# Reviewing substitutions in a minibinder against NapD

A tyrosine on a strand of NapD, a chaperone from Bacillaceae, lies where two helices of an 87-residue minibinder meet the target, offering both an aromatic ring for packing and a hydroxyl for hydrogen bonding. The structures here are modelled, and every effect on binding is a prediction rather than a measurement.

Target sequence: MVVSGYYIDTIEGKALSAAIAIGKIKGVDVRHIEENKKIMVIIESDTPGQNDTISDSLKYIDGVLSTSVVYSNYNGK

Starting binder: DVVVELVREFAKSSGMGDDFERVSEVLNRDDPDEEELEEAIKLGIDLLFPVNSYLAKNPSPDYRAIRSELHRIADSLQERYARARAA

Predicted starting complex, target first:
Amino acid sequence: MVVSGYYIDTIEGKALSAAIAIGKIKGVDVRHIEENKKIMVIIESDTPGQNDTISDSLKYIDGVLSTSVVYSNYNGK
Amino acid sequence: DVVVELVREFAKSSGMGDDFERVSEVLNRDDPDEEELEEAIKLGIDLLFPVNSYLAKNPSPDYRAIRSELHRIADSLQERYARARAA
Repeated sequence: MVVSGYYIDTIEGKALSAAIAIGKIKGVDVRHIEENKKIMVIIESDTPGQNDTISDSLKYIDGVLSTSVVYSNYNGK
Repeated sequence: DVVVELVREFAKSSGMGDDFERVSEVLNRDDPDEEELEEAIKLGIDLLFPVNSYLAKNPSPDYRAIRSELHRIADSLQERYARARAA
């Protein structure tokens, strides 16, 4: 299993709508939503390339300002 | 030993004491199954979120040690997961 954890910062008030959109992505598990502006996710995939594709796509979700890696078992190679 | 107690105290203070005890239980089990290992991996990663949030704002040797230990735990659980799946 390839797994990573990401902190996602959102525009104030858009965390819930972004989390709904993000939770529809295959391989993404929304763990927690904090203070209407932060989302915490775990991403599972079969390959590091798939994991990178999924994590990179989070940046295009409406309301997402930035993403930060918290854990990665493949070191982002 | 000292670092594990730091992780335990951090987990308790963050309201995640039960989560850490579950991770520890799975780590110490002789023959955990894939479902238990997957659960424990995710719980271990859950503990990293507040640690990384704190460290992003404040340098802390203790929190860096906690982060390192949680990474080691998550990596260890994943190695065991790979073995269980291959069996």

That tyrosine is target Y71, surrounded by binder I45 and L48 from helix 3 and H71, A74, D75 and Q78 from helix 4. Helix 3 also covers a hydrophobic patch that includes target V3, Y7, M40, I42 and V70, and meets the charged target residues D29, R31 and E44. Each candidate is built on and compared with the template, the best design so far, which is initially the starting binder.

## M16L

Given M16L, the candidate is expected to roughly equal the template in binding NapD. Binder position 16 lies on helix 2, where neither methionine nor leucine makes a lasting target contact. The substitution is not carried forward.

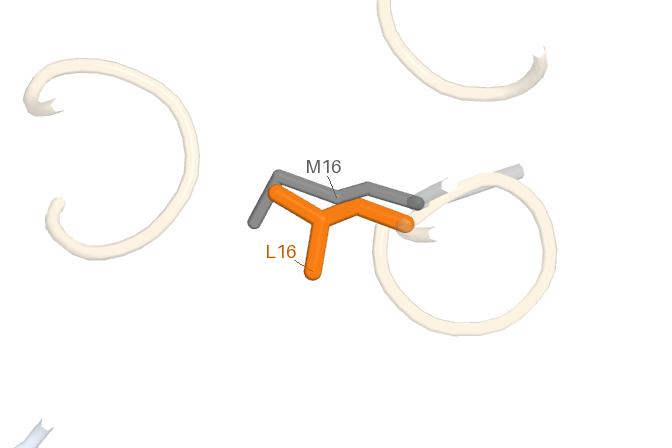
M16L, with no target residue near enough to draw; close-ups show the old side chain in gray, the new one in orange and target residues in blue. These views use one predicted model apiece and draw its polar contacts as dashes; a bond that most other predictions lack is treated as absent in the text.

## D75Y

The interaction made by the D75Y candidate is predicted to keep about the template's strength. On binder helix 4, aspartate hydrogen-bonds to target Y71. Tyrosine instead rests against target Y71, N73 and K77 and hydrogen-bonds to the backbone of S72 and K77, while binder I45 loses touch with target V3. The gains and losses may cancel, and D75 stays.

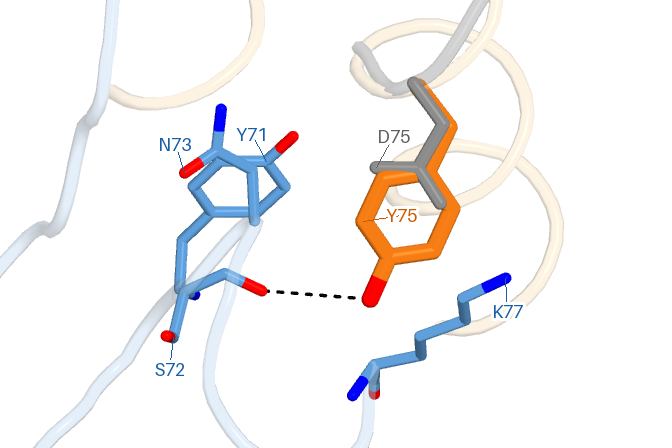
D75Y beside target Y71, S72, N73 and K77.

## I45L + D46E

The I45L + D46E candidate looks like a large step backward in predicted binding. In the template's helix 3, I45 nestles among target V3, I42 and Y71, and binder D46 forms a salt bridge with target R31. The candidate cannot be placed reliably on NapD. Hydrophobicity and charge are conserved, which suggests that shape or reach matters at one or both positions. Neither substitution is kept.

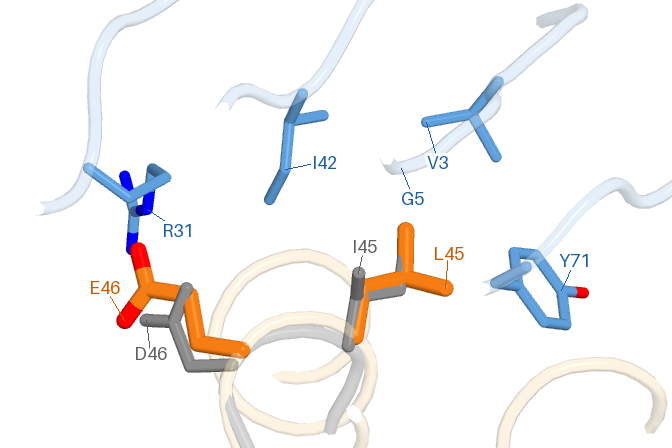
I45L + D46E laid onto the template's pose, with target V3, G5, R31, I42 and Y71.

## S53V

If S53V is introduced, the predicted verdict is severely impaired binding. Serine on binder helix 3 touches target Y7, whereas the valine candidate has no dependable bound arrangement. Valine branches close to the backbone and might crowd the ring, though no contacts are available to confirm this. S53 stays.

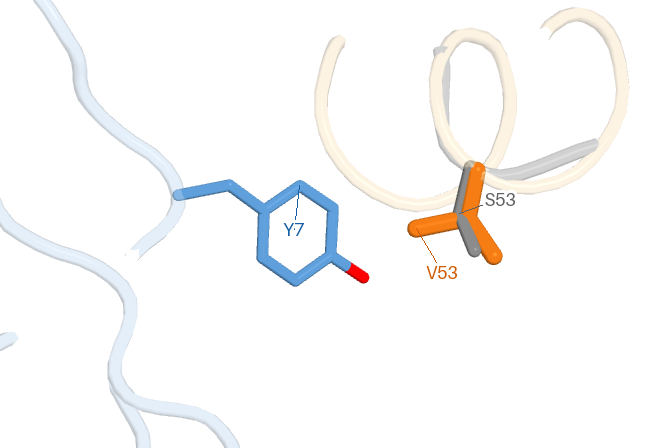
S53V laid onto the template's pose, beside target Y7.

## E38R

Given E38R, the candidate is expected to surpass the template in binding. Glutamate on binder helix 3 puts a negative charge close to target E44, and arginine forms a salt bridge with that same residue. Turning repulsion into attraction is the likely reason for the gain. E38R enters the template.

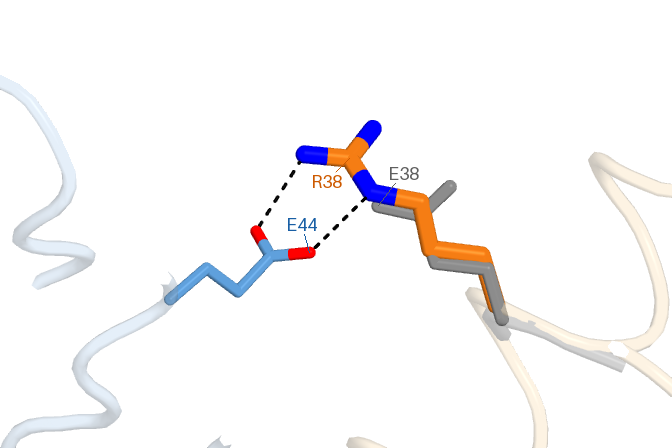
E38R beside target E44.

## K42T + S68G

With K42T + S68G, the modelled interaction loses strength against the template. Threonine on binder helix 3 retains lysine's packing against target R31 and I42 but gives up its salt bridges to target D29 and E44. Binder position 68 has no stable target contact either way, although glycine could loosen helix 4. Either change may be responsible, and the template stands.

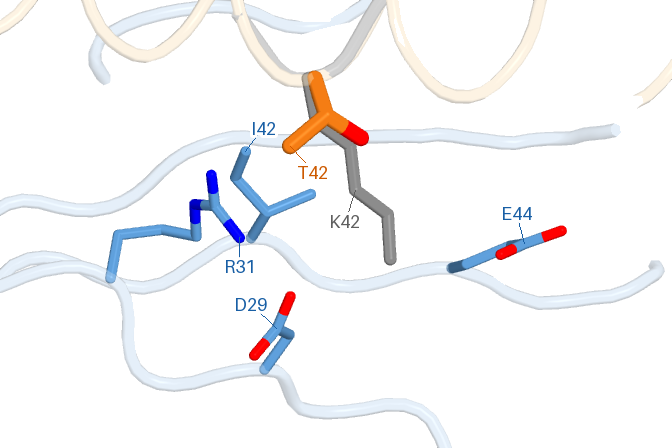
K42T with target D29, R31, I42 and E44.

## I41R + N52M

The I41R + N52M candidate looks like an improvement in predicted binding. On binder helix 3, I41 touches target M1, while R41 lies against target V3 and forms a salt bridge with E44. Binder position 52 contacts target V70 before and after.

Elsewhere, binder H71 gains contact with target K77, binder Q78 loses its hydrogen bonds to target Y71 and N73, and binder K42 comes close to the like charge of target R31. The new salt bridge is a plausible source of the gain, but neither substitution is tested alone. Both join the template.

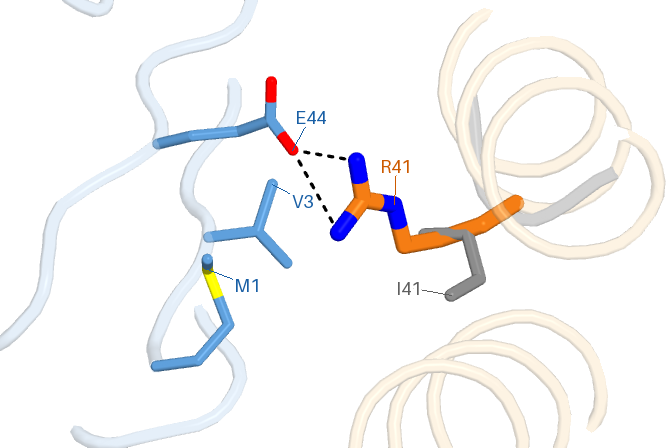
I41R with target M1, V3 and E44.

## F49I + R85M

If F49I + R85M is introduced, binding is predicted to suffer greatly. F49 on binder helix 3 spans target Y7, M40 and V70, and the smaller isoleucine no longer reaches V70. R85 on helix 4 only grazes target M1 and D46, and methionine makes no lasting contact. Binder K42 also loses its bridge to target E44, and binder Q78 its contact with target N73. Losing the aromatic ring seems the likelier cause, though the pair leaves this open. Both are dropped.

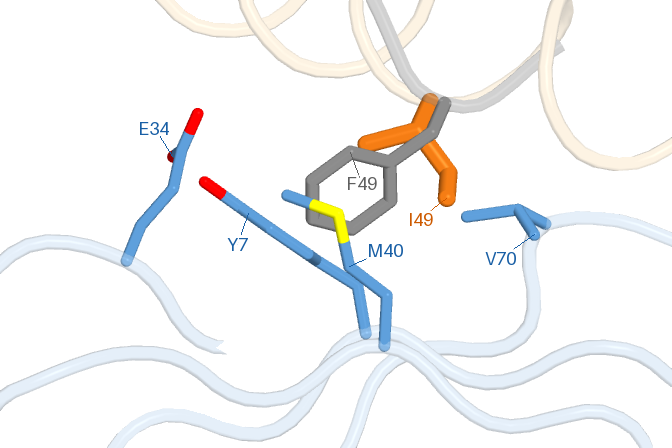
F49I with target Y7, E34, M40 and V70.

## R38V + R67K

Given R38V + R67K, the candidate is expected to fall short of the template. Valine removes the salt bridge from binder position 38 to target E44, and lysine on helix 4 loses R67's marginal contact with target K77. Binder I45 and Q78 also lose target V3, despite some new packing against target Y7 and Y71. The result fits the value of R38 seen with E38R, although R67K may contribute. The template is unchanged.

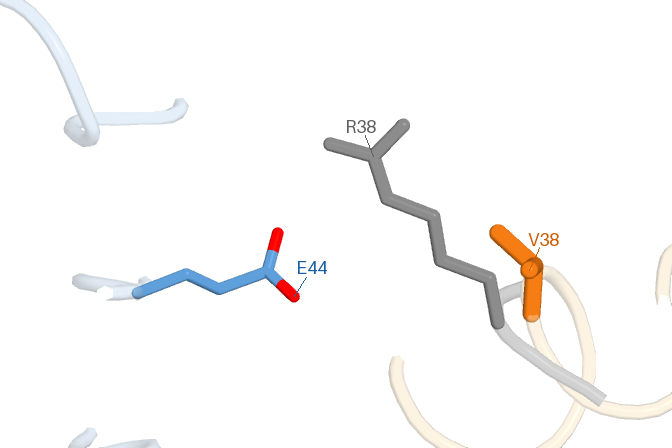
R38V beside target E44.

## Q78P + R85Y

The interaction made by Q78P + R85Y is predicted to lose much of the template's strength. Binder Q78 hydrogen-bonds to the backbone of target M1 and touches V3 and N73, while binder R85 only skims the target. No reliable complex emerges for the candidate. Proline lacks the backbone NH that a helix uses for hydrogen bonding, so distortion of helix 4 is a reasonable suspicion. Neither substitution is kept.

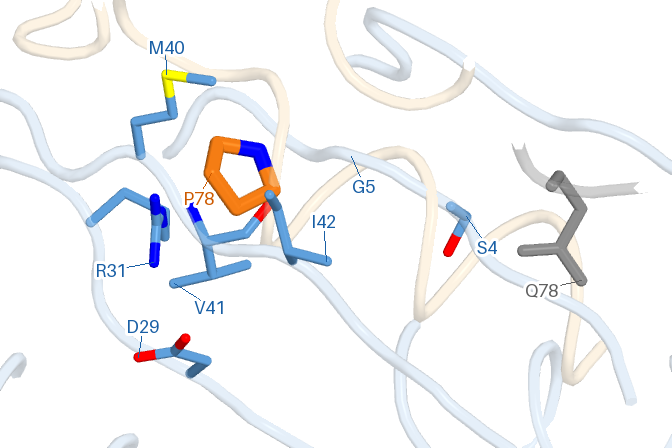
Q78P laid onto the template's pose, with target S4, G5, D29, R31, M40, V41 and I42.

## I45M + D75M

Honestly, I45M + D75M looks like a major setback in the predictions. In the template, I45 fits among target V3, I42 and Y71, and binder D75 hydrogen-bonds to Y71. With the methionines, the binder's placement becomes uncertain. Since position 75 tolerates tyrosine, suspicion leans toward the longer, more flexible side chain at 45. The template stands.

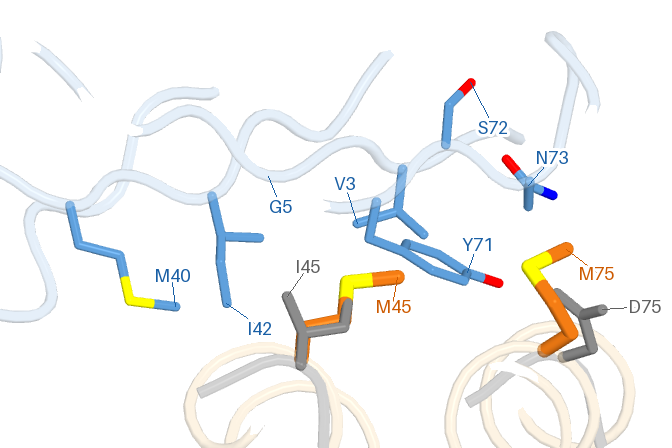
I45M + D75M laid onto the template's pose, with target residues including V3, I42, Y71 and N73.

## K42T + M52T

If K42T + M52T is introduced, the computed verdict for binding is improvement. Binder T42 still lies against target R31 and I42, shedding both lysine's salt bridges to D29 and E44 and its like-charge approach to R31. Binder T52 keeps methionine's contact with target V70. Binder S53 regains target Y7, while binder H71 loses target K77.

K42T also appears in the weaker K42T + S68G candidate, but both its partner and the template now differ. With binder R41 also pairing with target E44, lysine may have become dispensable, or the benefit may come from M52T. Both substitutions enter the template.

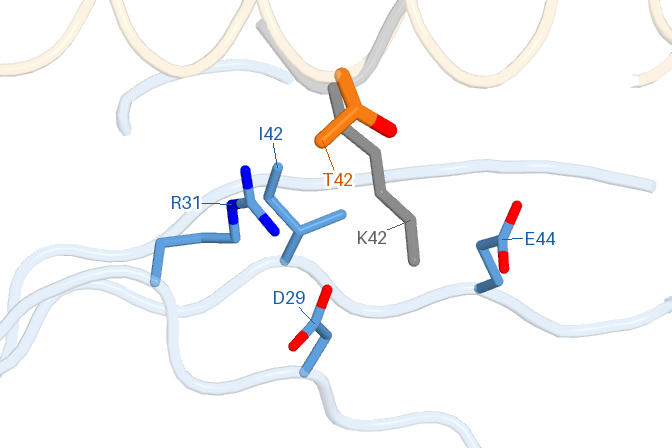
K42T among target D29, R31, I42 and E44.

## K57R

Given K57R, the candidate is expected to bind about as well as the template. This position on binder helix 3 keeps its charge and has no persistent target contact with either side chain. Binder Y81 picks up target M1 to no evident benefit, and K57 stays.

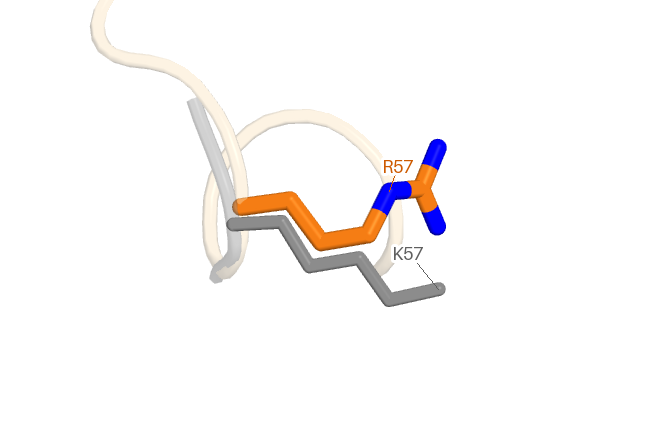
K57R, with no target residue close enough to be shown.

## L43F + Q78I

With L43F + Q78I, the modelled interaction weakens against the template. Position 43 on binder helix 3 stays out of the interface. On helix 4, isoleucine touches target M1, V3 and Y71 but loses glutamine's hydrogen bond to the M1 backbone. Binder R67 and H71 gain hydrogen bonds to the target backbone, yet binder R38, R41 and T42 lose their respective contacts with target E44, V3 and I42. This suggests that helix 3 sits less well. Neither substitution is kept.

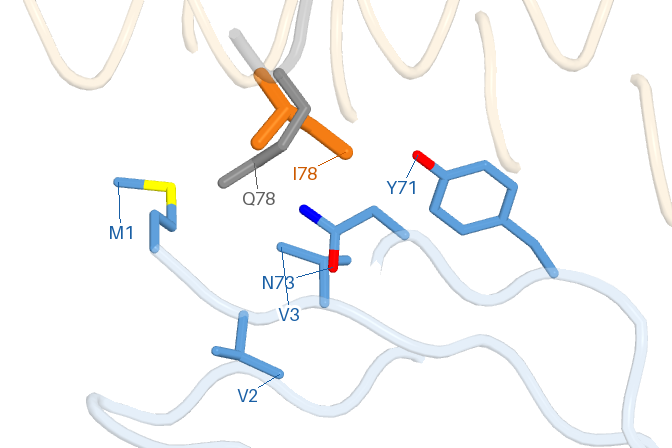
Q78I with target M1, V2, V3, Y71 and N73.

## I45Y

The I45Y candidate looks like a long step backward in predicted binding. Tyrosine keeps isoleucine's contacts with target V3 and Y71 but loses target I42. Binder R38, R41 and T42 again lose their respective holds on target E44, V3 and I42, despite new hydrogen bonds from helix 4 to the target backbone. This single substitution isolates position 45, where the bulky ring probably keeps helix 3 from seating properly. I45 stays.

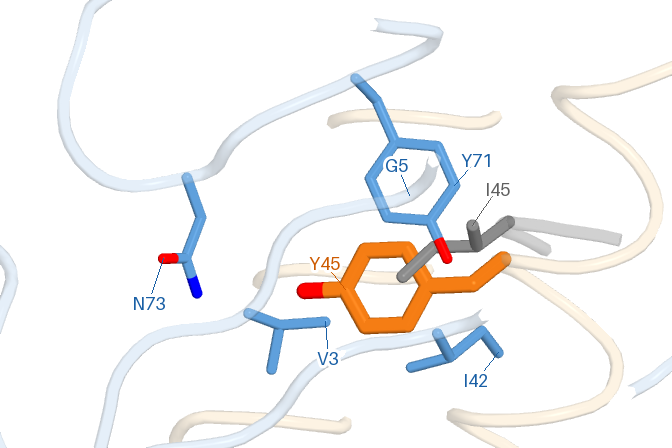
I45Y with target V3, G5, I42, Y71 and N73.

## L48M + D75W

If L48M + D75W is introduced, the prediction is impaired binding. Methionine on binder helix 3 touches target Y71 as leucine does. Tryptophan on helix 4 keeps a backbone hydrogen bond to target Y71 but trades aspartate's side-chain bond and packing there for contact with N73. Binder R67 and H71 gain contacts with target V70 and K77, respectively. D75Y also gives up the aspartate's bond without a net penalty, so the contacts do not clearly explain this decline. The template stands.

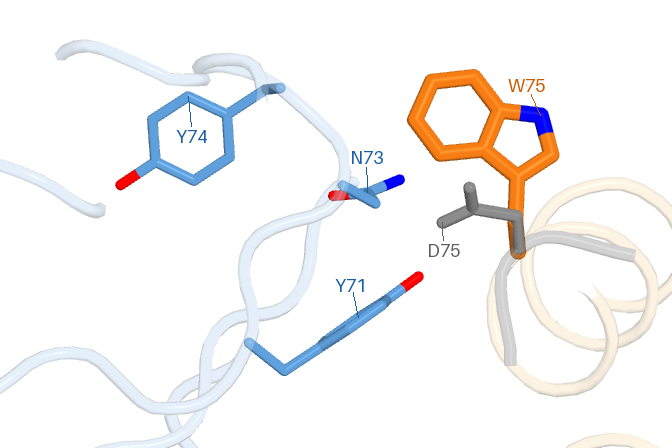
D75W with target Y71, N73 and Y74.

## R41Q + D46N

Given R41Q + D46N, the candidate is expected to fall far short of the template. Binder R41 and D46 form salt bridges with target E44 and R31, respectively, and with neutral amides in their place no trustworthy binding arrangement appears. Charge pairing probably helps position helix 3, although the two contributions cannot be separated. Both charged residues stay.

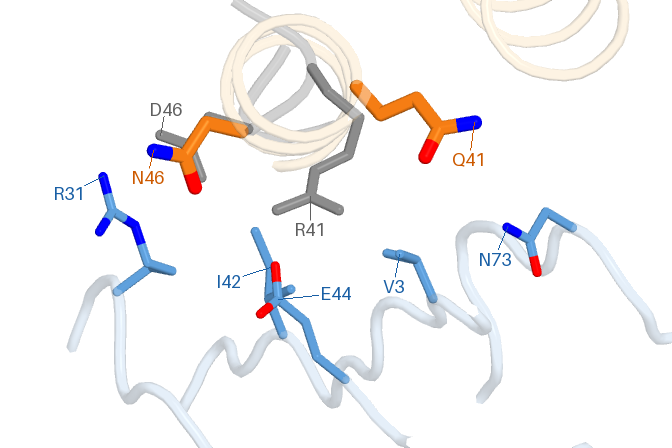
R41Q + D46N laid onto the template's pose, with target V3, R31, I42, E44 and N73.

## I45F + D46Q

The interaction made by I45F + D46Q is predicted to be far weaker than the template's. Phenylalanine brings a ring to where isoleucine fits among target V3, I42 and Y71, and glutamine removes the charge that pairs with target R31. The candidate's position on NapD is unresolved, so crowding and lost attraction both remain inferences. Neither substitution is kept.

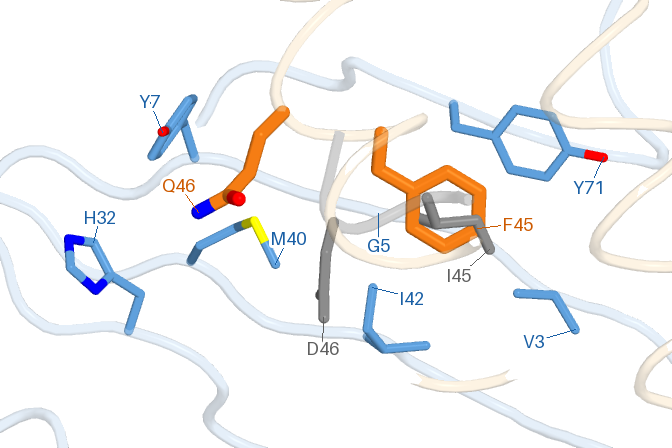
I45F + D46Q laid onto the template's pose, with target residues including V3, H32, M40, I42 and Y71.

## S53Y + H71F

Honestly, S53Y + H71F looks like a wash for predicted binding. Binder position 53 still touches target Y7, binder position 71 still rests against target Y71, and binder Y81 gains target M1. The tolerance of tyrosine here suggests that the trouble with S53V lies in branching rather than size. The template is unchanged.

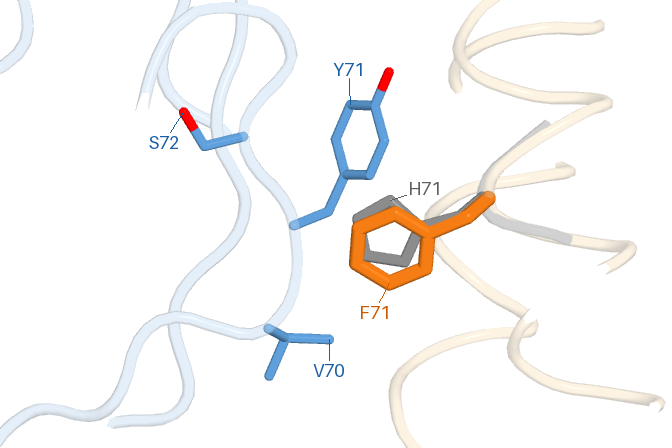
H71F with target V70, Y71 and S72.

## The design with E38R + I41R + K42T + N52T

The best design overall is the K42T + M52T candidate, which is predicted to bind far better than the starting binder and has a confidently modelled interface. All of its substitutions lie on helix 3.

Final binder: DVVVELVREFAKSSGMGDDFERVSEVLNRDDPDEEELREARTLGIDLLFPVTSYLAKNPSPDYRAIRSELHRIADSLQERYARARAA

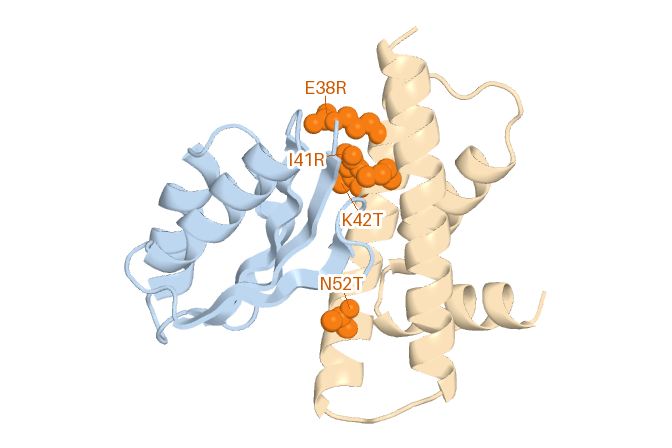
The whole final complex, with NapD in pale blue, the binder in pale orange and the side chains that differ from the start as orange spheres.

## What NapD wants from a binder

The predictions favor a closely fitted hydrophobic center, with isoleucine at binder position 45 against target V3, I42 and Y71. Every candidate that replaces it fares far worse, though only tyrosine is tested alone. On the evidence of a paired substitution, they also favor phenylalanine at binder 49, reaching across target Y7, M40 and V70.

Beside that center, they favor complementary charges: arginines at binder 38 and 41 facing target E44, and aspartate at binder 46 facing target R31. The evidence is cleanest at 38. With both arginines present, threonines at binder 42 and 52 are favored as a pair.

Around target Y71, the best design retains binder L48, H71, A74 and D75, although some aromatic replacements at 71 and 75 are tolerated. Glutamine is favored at binder 78, where it hydrogen-bonds to the backbone of target M1. In the binder, the predictions argue against a negative charge at 38, a ring at 45, valine at 53 and probably proline at 78, and against gaining contacts on helix 4 at the expense of those on helix 3.